Mutating a nanobody against shikimate kinase

The starting design is a nanobody (VHH) that sits against a helical patch of shikimate kinase from Clostridia bacterium BRH_c25, touching it with all three CDR loops and part of its framework. None of these nanobodies has been made or assayed, so every structure and binding effect is a prediction.

Target sequence: MDNSSKNIVLIGMPGCGKTTIGRLLAEKLGRKFIDIDSLIEMKAGCTISELFRQGEEHFRNMETEAVFALEREAASVIAAGGGIVKRAANLESLKKNGIIVFIDRSVKDITGDIDASTRPLLVKGTDRLVQLYAERYDLYRKYSDFAIKNEGKIMEAVENISNILIQGQLGGDSN

Starting nanobody: DVQLQASGGGSVQAGGSLRLSCVASQNVSLSLAAGWYRQVPGSQRERVALIVQDYILYAGSVEGRFTISRDNAKNSIYLQMNNLKPEDSAVYYCRAFARGSYWGQGTQVTVSS

The predicted pose of the binder on its target:
């Protein structure tokens, strides 16, 4: 059981801290950091917003293609977009060579950051974000191997994820 | 088995109150997210109130008049409806979000002028 070669894939709601935690975790482990949304934008030559104007299904197809392109990736920290769980095939592919970690941040904390924002359009989206939280939380739990709470102490979350890897290595096939 | 059991509907005069209840079976959790929706014939169901963890969201048309609450020990949610208006007449449904989406049987609320 060699978890040291597996990717660590972070999933969760928008605003849960995937990118921040992912970059710090990758730095701590000496591993590459990959943001799937950034990869999609690079391959498409345009922003996620522009891709959504062509239709959500078009974006989801590109998201799935990016996921499949990562099947040979190893020992990386990967941040996935909030909607990655809408297609089971994405998670099935990511699990082949990865440990899926759900970054569980409360809806109150996520909406609280939006309320403090000076970006009025994000504040108007709070109702939608709460609705998405209700619809998606169970999917994040379903598809994840582990859940780690983000209660605002980012380095605690990073340490907890790092400890999952260590415990997996110590729990190897000797039993 | 019925997974969600809604009750408490009925007829009331405008300005009156009703309290809706929804009890979930033990295999359906309301502790993460649950809500009340309503439907007038010929329309889609509309969200009336939603509770997600400790966050509560109301439709603008009912804010200040309706209160959602949850009792995790009884695996139940409630909707206290005060100052009812004829526009509140509808079939009310409860919804759970555990392992997909579960809907209760509707309960009719009729508010007369």
């Amino acid at each position: 059981m060699d978890n040291s070669s597996k990717n660590i894939v972070l999933i969760g709601m928008p605003g849960c801290g995937k990118t921040t935690i992912g970059r710090l975790l990758a730095e701590k482990l000496g591993r590459k950091f990959i943001d799937i949304d950034s990869l999609i934008e690079m391959k498409a030559g345009c922003t996620i917003s522009e891709l959504f104007r062509q239709g959500e299904e078009h974006f989801r197809n590109m998201e799935t293609e990016a996921v499949f392109a990562l099947e040979r990736e190893a020992a990386s920290v990967i941040a996935a977009g909030g909607g990655i769980v809408k297609r089971a095939a994405n998670l099935e592919s990511l699990k082949k060579n990865g440990i899926i970690v759900f970054i569980d941040r409360s809806v109150k904390d996520i909406t609280g950051d939006i309320d403090a924002s000076t970006r009025p359009l994000l504040v108007k989206g709070t109702d939608r974000l709460v609705q998405l939280y209700a619809e998606r939380y169970d999917l994040y739990r379903k598809y994840s191997d582990f859940a780690i709470k983000n209660e605002g102490k980012i380095m605690e979350a990073v340490e907890n994820i790092s400890n999952i890897l260590i415990q997996g290595q110590l729990g190897g096939d000797s039993n | 088995d019925v997974q969600l059991q809604a009750s408490g509907g009925g007829s009331v005069q405008a300005g009156g109150s009703l309290r809706l209840s929804c009890v979930a079976s033990q295999n359906v959790s309301l502790s993460l997210a649950a809500g009340w929706y309503r439907q007038v014939p010929g329309s889609q169901r509309e969200r009336v109130a939603l509770i997600v963890q400790d966050y509560i969201l109301y439709a603008g048309s009912v804010e200040g008049r309706f209160t959602i609450s949850r009792d995790n020990a009884k695996n139940s949610i409630y909707l206290q409806m005060n100052n009812l208006k004829p526009e509140d007449s509808a079939v009310y449904y409860c919804r759970a979000f555990a392992r997909g989406s579960y809907w209760g049987q509707g309960t009719q609320v009729t508010v007369s002028s």

Residues are numbered sequentially along each chain, not by an antibody scheme, and belong to the nanobody unless marked as the target's.

In CDR1, L32 and A33 rest on target Y137 and A134, respectively. CDR2 residues L50, V52, Q53, Y55 and L57 cover a surface that includes target V107, V130 and Y133, while framework R47 hydrogen-bonds to target Q131. In CDR3, F97 lies against target A134 and E135, and the backbone of R99 hydrogen-bonds to target D138. Each round mutates the parent, meaning the best design so far, and is judged against it.

1. What does Q53H/R99K do to the starting design? Prediction: The modelled interaction gets stronger, and this becomes the parent. In CDR2, H53 keeps glutamine's hydrogen bond to target Y133 but leaves target S106 and V107 to lie against Y133 and Y137, plausible partners for an aromatic ring. In CDR3, K99 loses the backbone bond to target D138 and only grazes target E135. The whole nanobody shifts: Y37 now hydrogen-bonds to target D127, and R47 moves from target Q131 to T126. Neither mutation can be credited alone.

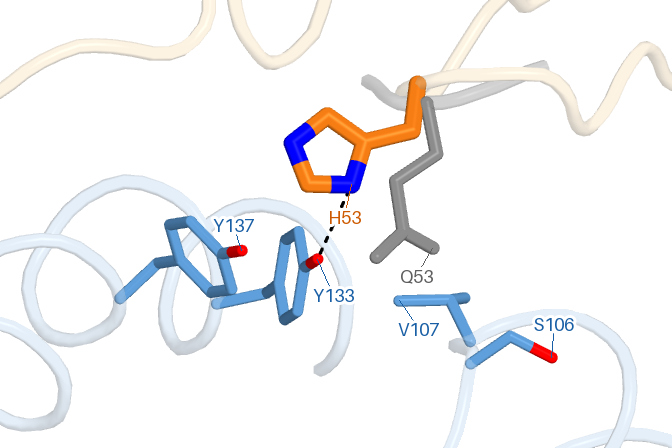
Q53H beside target S106, V107, Y133 and Y137, with the old side chain gray, the new one orange and target residues blue. Each close-up shows one of several predicted models, with close polar atoms joined by dashes; only those that persist from model to model count as bonds in the text.

2. How does L57Q/A98Y compare with the parent? Prediction: Modelled binding is about the same, so the parent stays. Position 57 in CDR2 only brushes target T126 with either side chain. In CDR3, Y98 trades a backbone hydrogen bond to target Q131 for glancing contact with target Q131 and A134. L50 settles against target V130, which may compensate.

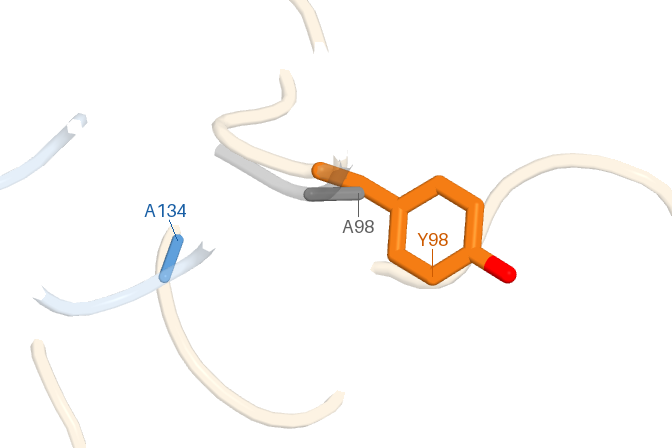
A98Y next to target A134.

3. What follows from L32W/F97E? Prediction: There is a large predicted loss, and the pair is dropped. In the parent, L32 rests on target A134 and Y137, and F97 on target V130 and Q131. The mutant cannot be placed reliably, so its contacts are unknown. Tryptophan may crowd its site, or charged glutamate may be a poor neighbor for the target's valine.

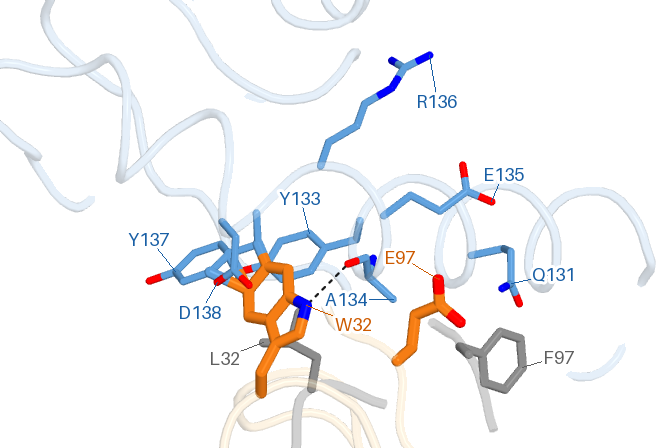
L32W/F97E with target residues including Q131, Y133, A134 and Y137.

4. How does F97S/A98T fare? Prediction: The design is far less likely to bind, by the model, and is set aside. No dependable arrangement emerges. Small, polar serine probably cannot cover target V130 and Q131 as phenylalanine does, and branched threonine might disturb the neighboring backbone bond to target Q131.

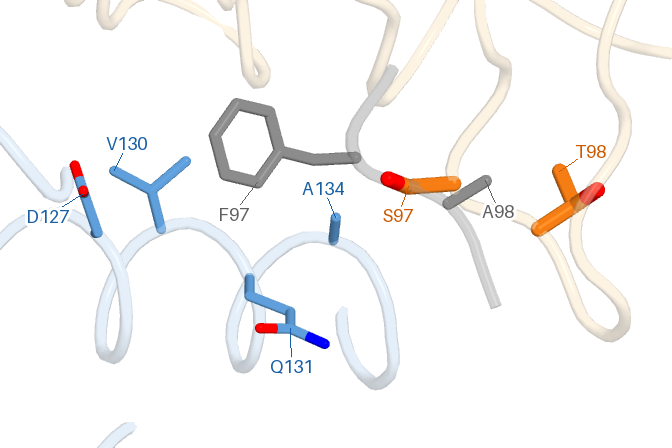
F97S/A98T near target D127, V130, Q131 and A134.

5. What is the effect of L32M/L50Y? Prediction: Predicted affinity decreases, and the parent stays. M32 keeps leucine's contacts and adds target Y133. Where L50 only skims the surface, Y50 hydrogen-bonds to target D127 and presses on target V130. Y55 also gains bonds to the backbone of target V107 and K108. However, R47 loses its salt bridge to target D127, and that charge pair may be worth more than the additions.

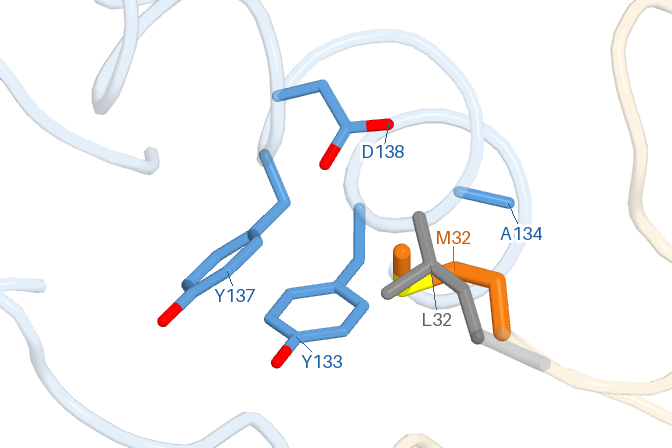
L32M beside target Y133, A134, Y137 and D138.

6. What happens with L57S/F97I? Prediction: The modelled interaction gets much weaker, and neither mutation is kept. The complex has no well-defined geometry. L57 hardly reaches target T126, whereas F97 sits on target V130 and Q131, so losing the flat ring is the likelier cause, although this round does not isolate it.

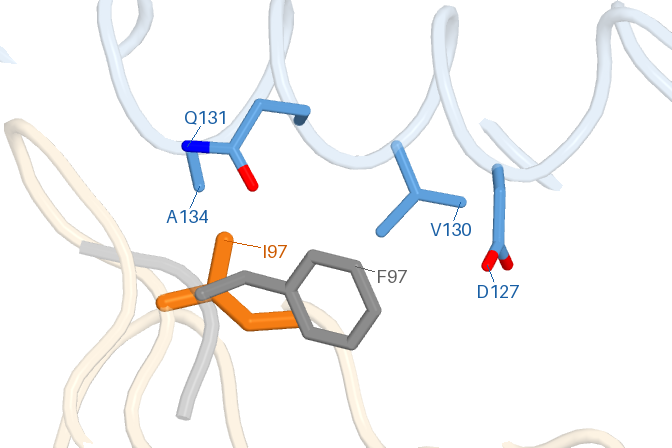
F97I near target D127, V130, Q131 and A134.

7. Where does H53N/F97M leave the design? Prediction: The pair is predicted to impair binding severely and is discarded. The nanobody's position becomes uncertain. Asparagine can still hydrogen-bond and methionine is still hydrophobic, but neither offers a ring like those that H53 lays against target Y133 and Y137 and F97 against target V130 and Q131.

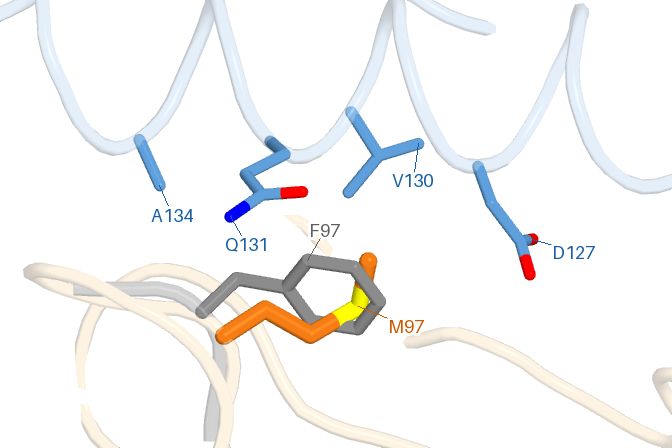
F97M with target D127, V130, Q131 and A134.

8. What does H53Q/A98G do? Prediction: It brings a predicted loss, so the parent stays. Q53 regains its bond to the backbone of target V107 and still bonds to target Y133, but leaves target Y137. G98 loses the backbone bond to target Q131. The nanobody shifts, with Y37 leaving target D127 and R47 returning to target Q131. This partial reversal of round 1 suggests that position 53 helps set the orientation, though a flexible glycine could contribute.

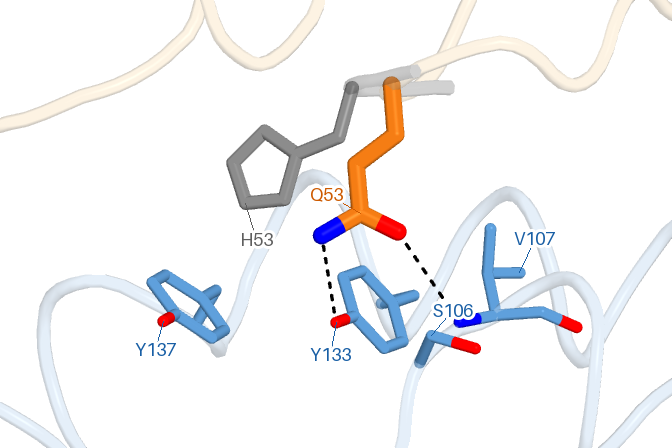
H53Q beside target S106, V107, Y133 and Y137.

9. How does the design respond to V52L/F97R? Prediction: Predicted affinity decreases sharply, and the pair is rejected. In the parent, V52 of CDR2 nestles among target V107, V130 and Y133, and F97 also touches target V130. The mutant has no trustworthy placement. Leucine may overfill this largely hydrophobic site, or arginine's charge may suit it poorly.

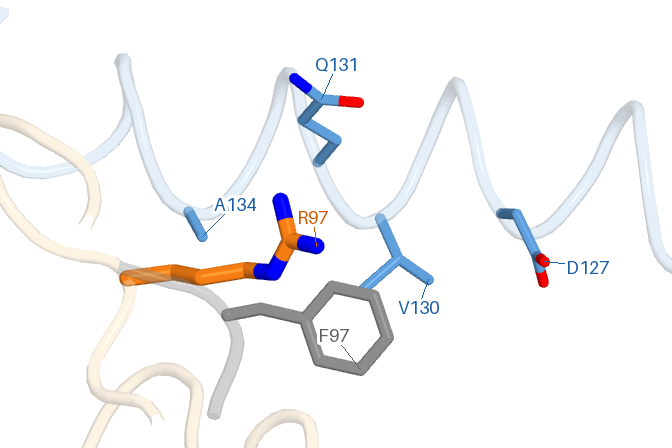
F97R near target D127, V130, Q131 and A134.

10. What comes of F97W/G100A? Prediction: By the model, binding is much less likely, and the parent stays. There is no reliable complex to inspect. Tryptophan is aromatic but may be too large for phenylalanine's place on target V130 and Q131. Alternatively, alanine may restrict the CDR3 shape that lets the G100 backbone bond to target Q131.

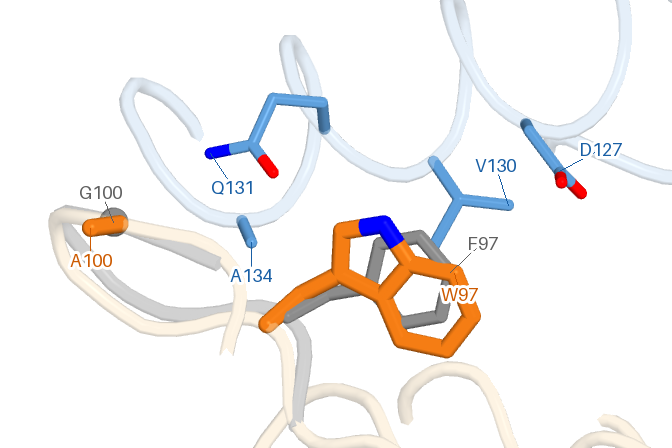
F97W/G100A with target D127, V130, Q131 and A134.

11. How does F97I/A98N compare? Prediction: The predicted loss is large, and neither mutation carries forward. The pair alters both the ring on target V130 and Q131 and the residue whose backbone bonds to that glutamine, leaving the binding mode unresolved. F97I fares similarly with a different partner in round 6, which points to position 97 without proving it.

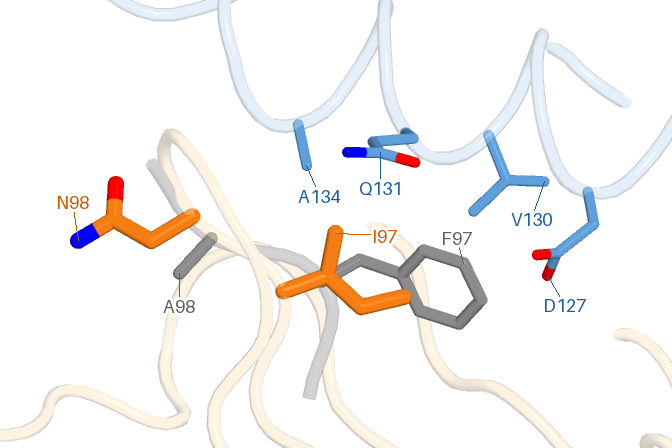
F97I/A98N beside target D127, V130, Q131 and A134.

12. What is the effect of L30M/L32I? Prediction: Predicted affinity increases, and this design becomes the parent. In CDR1, I32 keeps leucine's contacts with target A134 and Y137 and adds target Y133, so its different branching may fit this surface better. Position 30 has no lasting contact before or after, but an indirect effect on the loop remains possible.

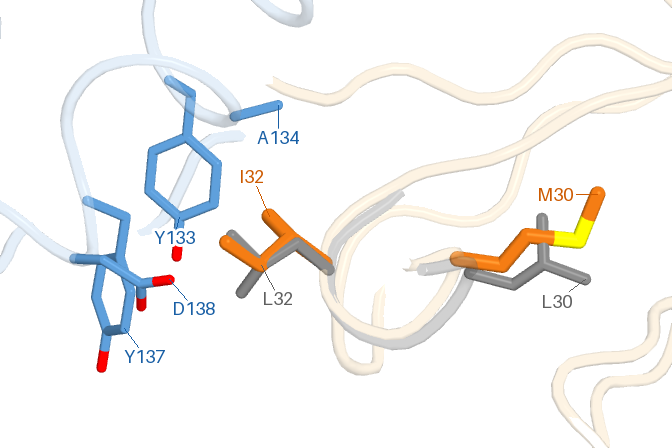
L30M/L32I with target Y133, A134, Y137 and D138.

13. What happens with A98D/G100R? Prediction: Predicted affinity is essentially unchanged, and the parent stays. D98 preserves the backbone bond to target Q131, while R100 loses glycine's bond and merely brushes that residue. Neighboring S101 now bonds to target Q131 through both backbone and side chain, perhaps making up the difference.

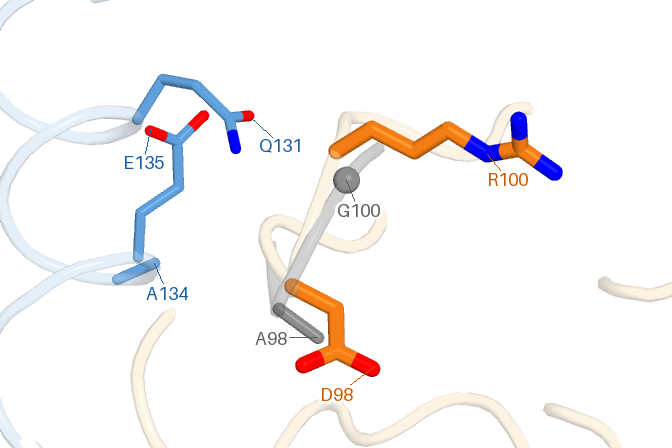
A98D/G100R near target Q131, A134 and E135.

14. What happens with A98I/G100R? Prediction: The modelled interaction gets far weaker, and the pair is dropped. I98 keeps the backbone bond to target Q131 and R100 loses its own. S101 gains a bond to that glutamine, though not the backbone bond seen in round 13. The two mutants differ only at position 98, so isoleucine is less favorable than aspartate alongside R100. The contacts do not explain so large a gap.

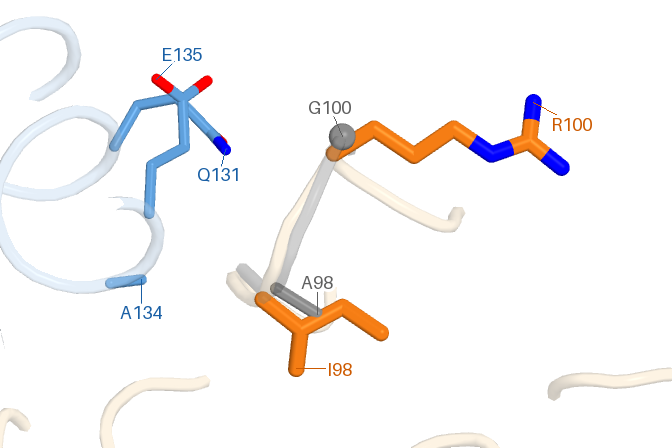
A98I/G100R near target Q131, A134 and E135.

15. How does H53P/Y55W fare? Prediction: Modelled binding holds roughly level, so the parent stays. P53 still touches target Y133 but gives up the hydrogen bond and the contact with target Y137, and V52 leaves target V107 and Y133. W55 keeps tyrosine's contact with target K108 and extends to target V107 and T126. Gains and losses across CDR2 may cancel.

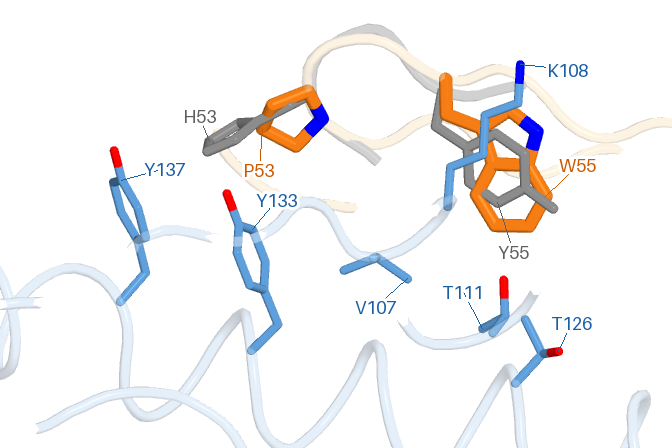
H53P/Y55W with target V107, K108, T111, T126, Y133 and Y137.

16. What follows from A33L/H53N? Prediction: The pair is predicted to impair binding greatly and is not kept. No clear placement emerges. A33 in CDR1 lightly touches target V130 and A134, and there may be no room for leucine. H53N removes the ring beside target Y133 and Y137 but, as in round 7, its share cannot be separated.

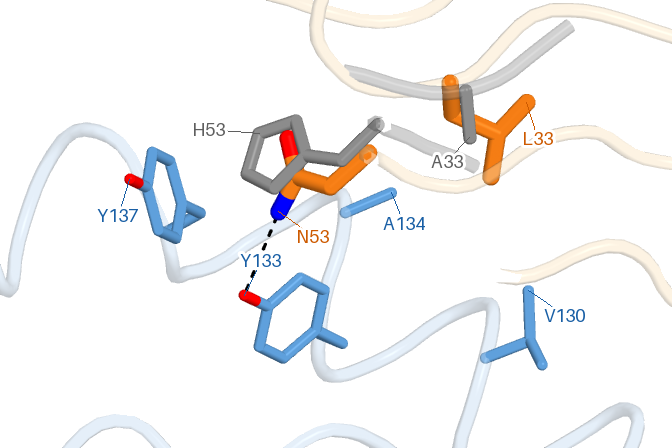
A33L/H53N beside target V130, Y133, A134 and Y137.

17. What does G100N/S101H do? Prediction: The design is less likely to bind, by the model, and the parent stays. H101 lies more fully against target Q131 than serine does, but N100 loses the backbone bond to it. Unlike in round 13, no hydrogen bond takes its place, which may account for the loss.

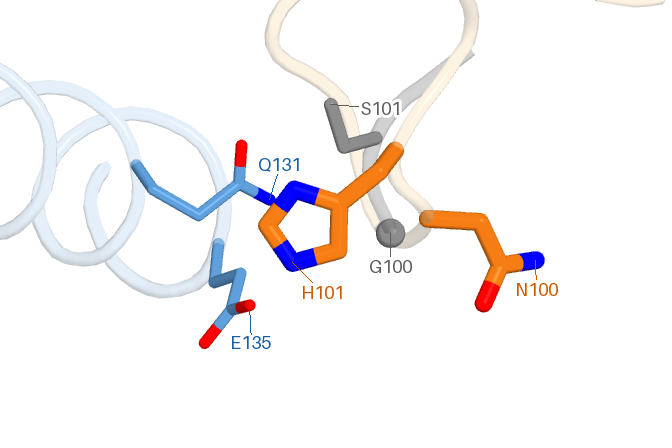
G100N/S101H near target Q131 and E135.

18. How does Y55W/I56K compare? Prediction: There is a predicted gain, and both mutations are kept. W55 spans target V107 and K108, where tyrosine rests only on the lysine. The broader ring probably covers more nonpolar surface, as it also appears to in round 15. Position 56 makes no persistent contact as either residue, though its contribution cannot be excluded.

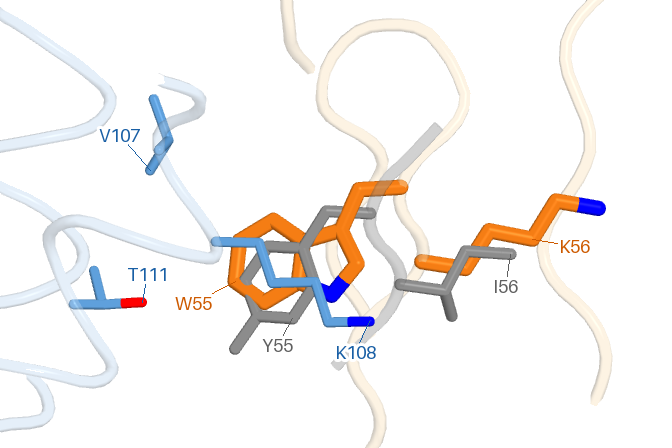
Y55W/I56K with target V107, K108 and T111.

The best design overall carries L30M/L32I/Q53H/Y55W/I56K/R99K, from rounds 1, 12 and 18. It shows a large predicted gain over the start, and its interface is modelled with confidence.

Final nanobody: DVQLQASGGGSVQAGGSLRLSCVASQNVSMSIAAGWYRQVPGSQRERVALIVHDWKLYAGSVEGRFTISRDNAKNSIYLQMNNLKPEDSAVYYCRAFAKGSYWGQGTQVTVSS

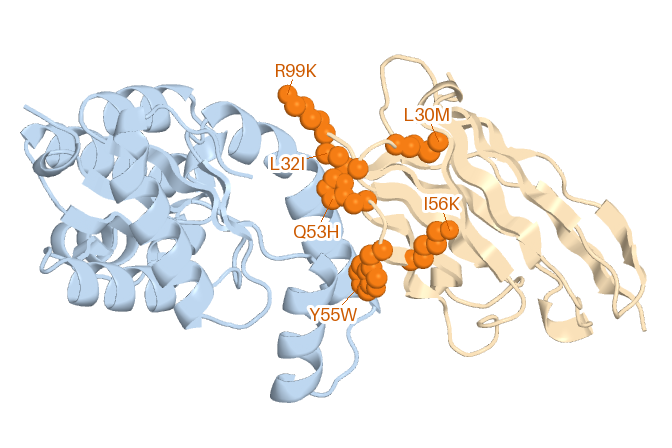
The whole final complex, with the target pale blue, the nanobody pale orange and side chains that differ from the start as orange spheres.

What does this target want from a binder? The predictions favor closely fitted hydrophobic and aromatic side chains on its helices: I32 on target Y133, A134 and Y137, V52 among target V107, V130 and Y133, and W55 across target V107 and K108. Histidine at 53 offers both a ring and a hydrogen bond to target Y133, although proline is tolerated alongside W55. Phenylalanine at 97, over target D127, V130 and Q131, looks hardest to replace. Every substitution there accompanies a large predicted loss, though always with a second mutation.

The predictions also favor polar partners for target D127 and Q131. Target D127 takes salt bridges from R47 and R95 and a hydrogen bond from Y37, while target Q131 bonds to the CDR3 backbone at the small residues A98 and G100. By the model, the changes to avoid are replacing F97, pairing I98 with R100 or L33 with N53, and giving up the salt bridge from R47 or the hydrogen bonds to target Q131 merely for more surface contact.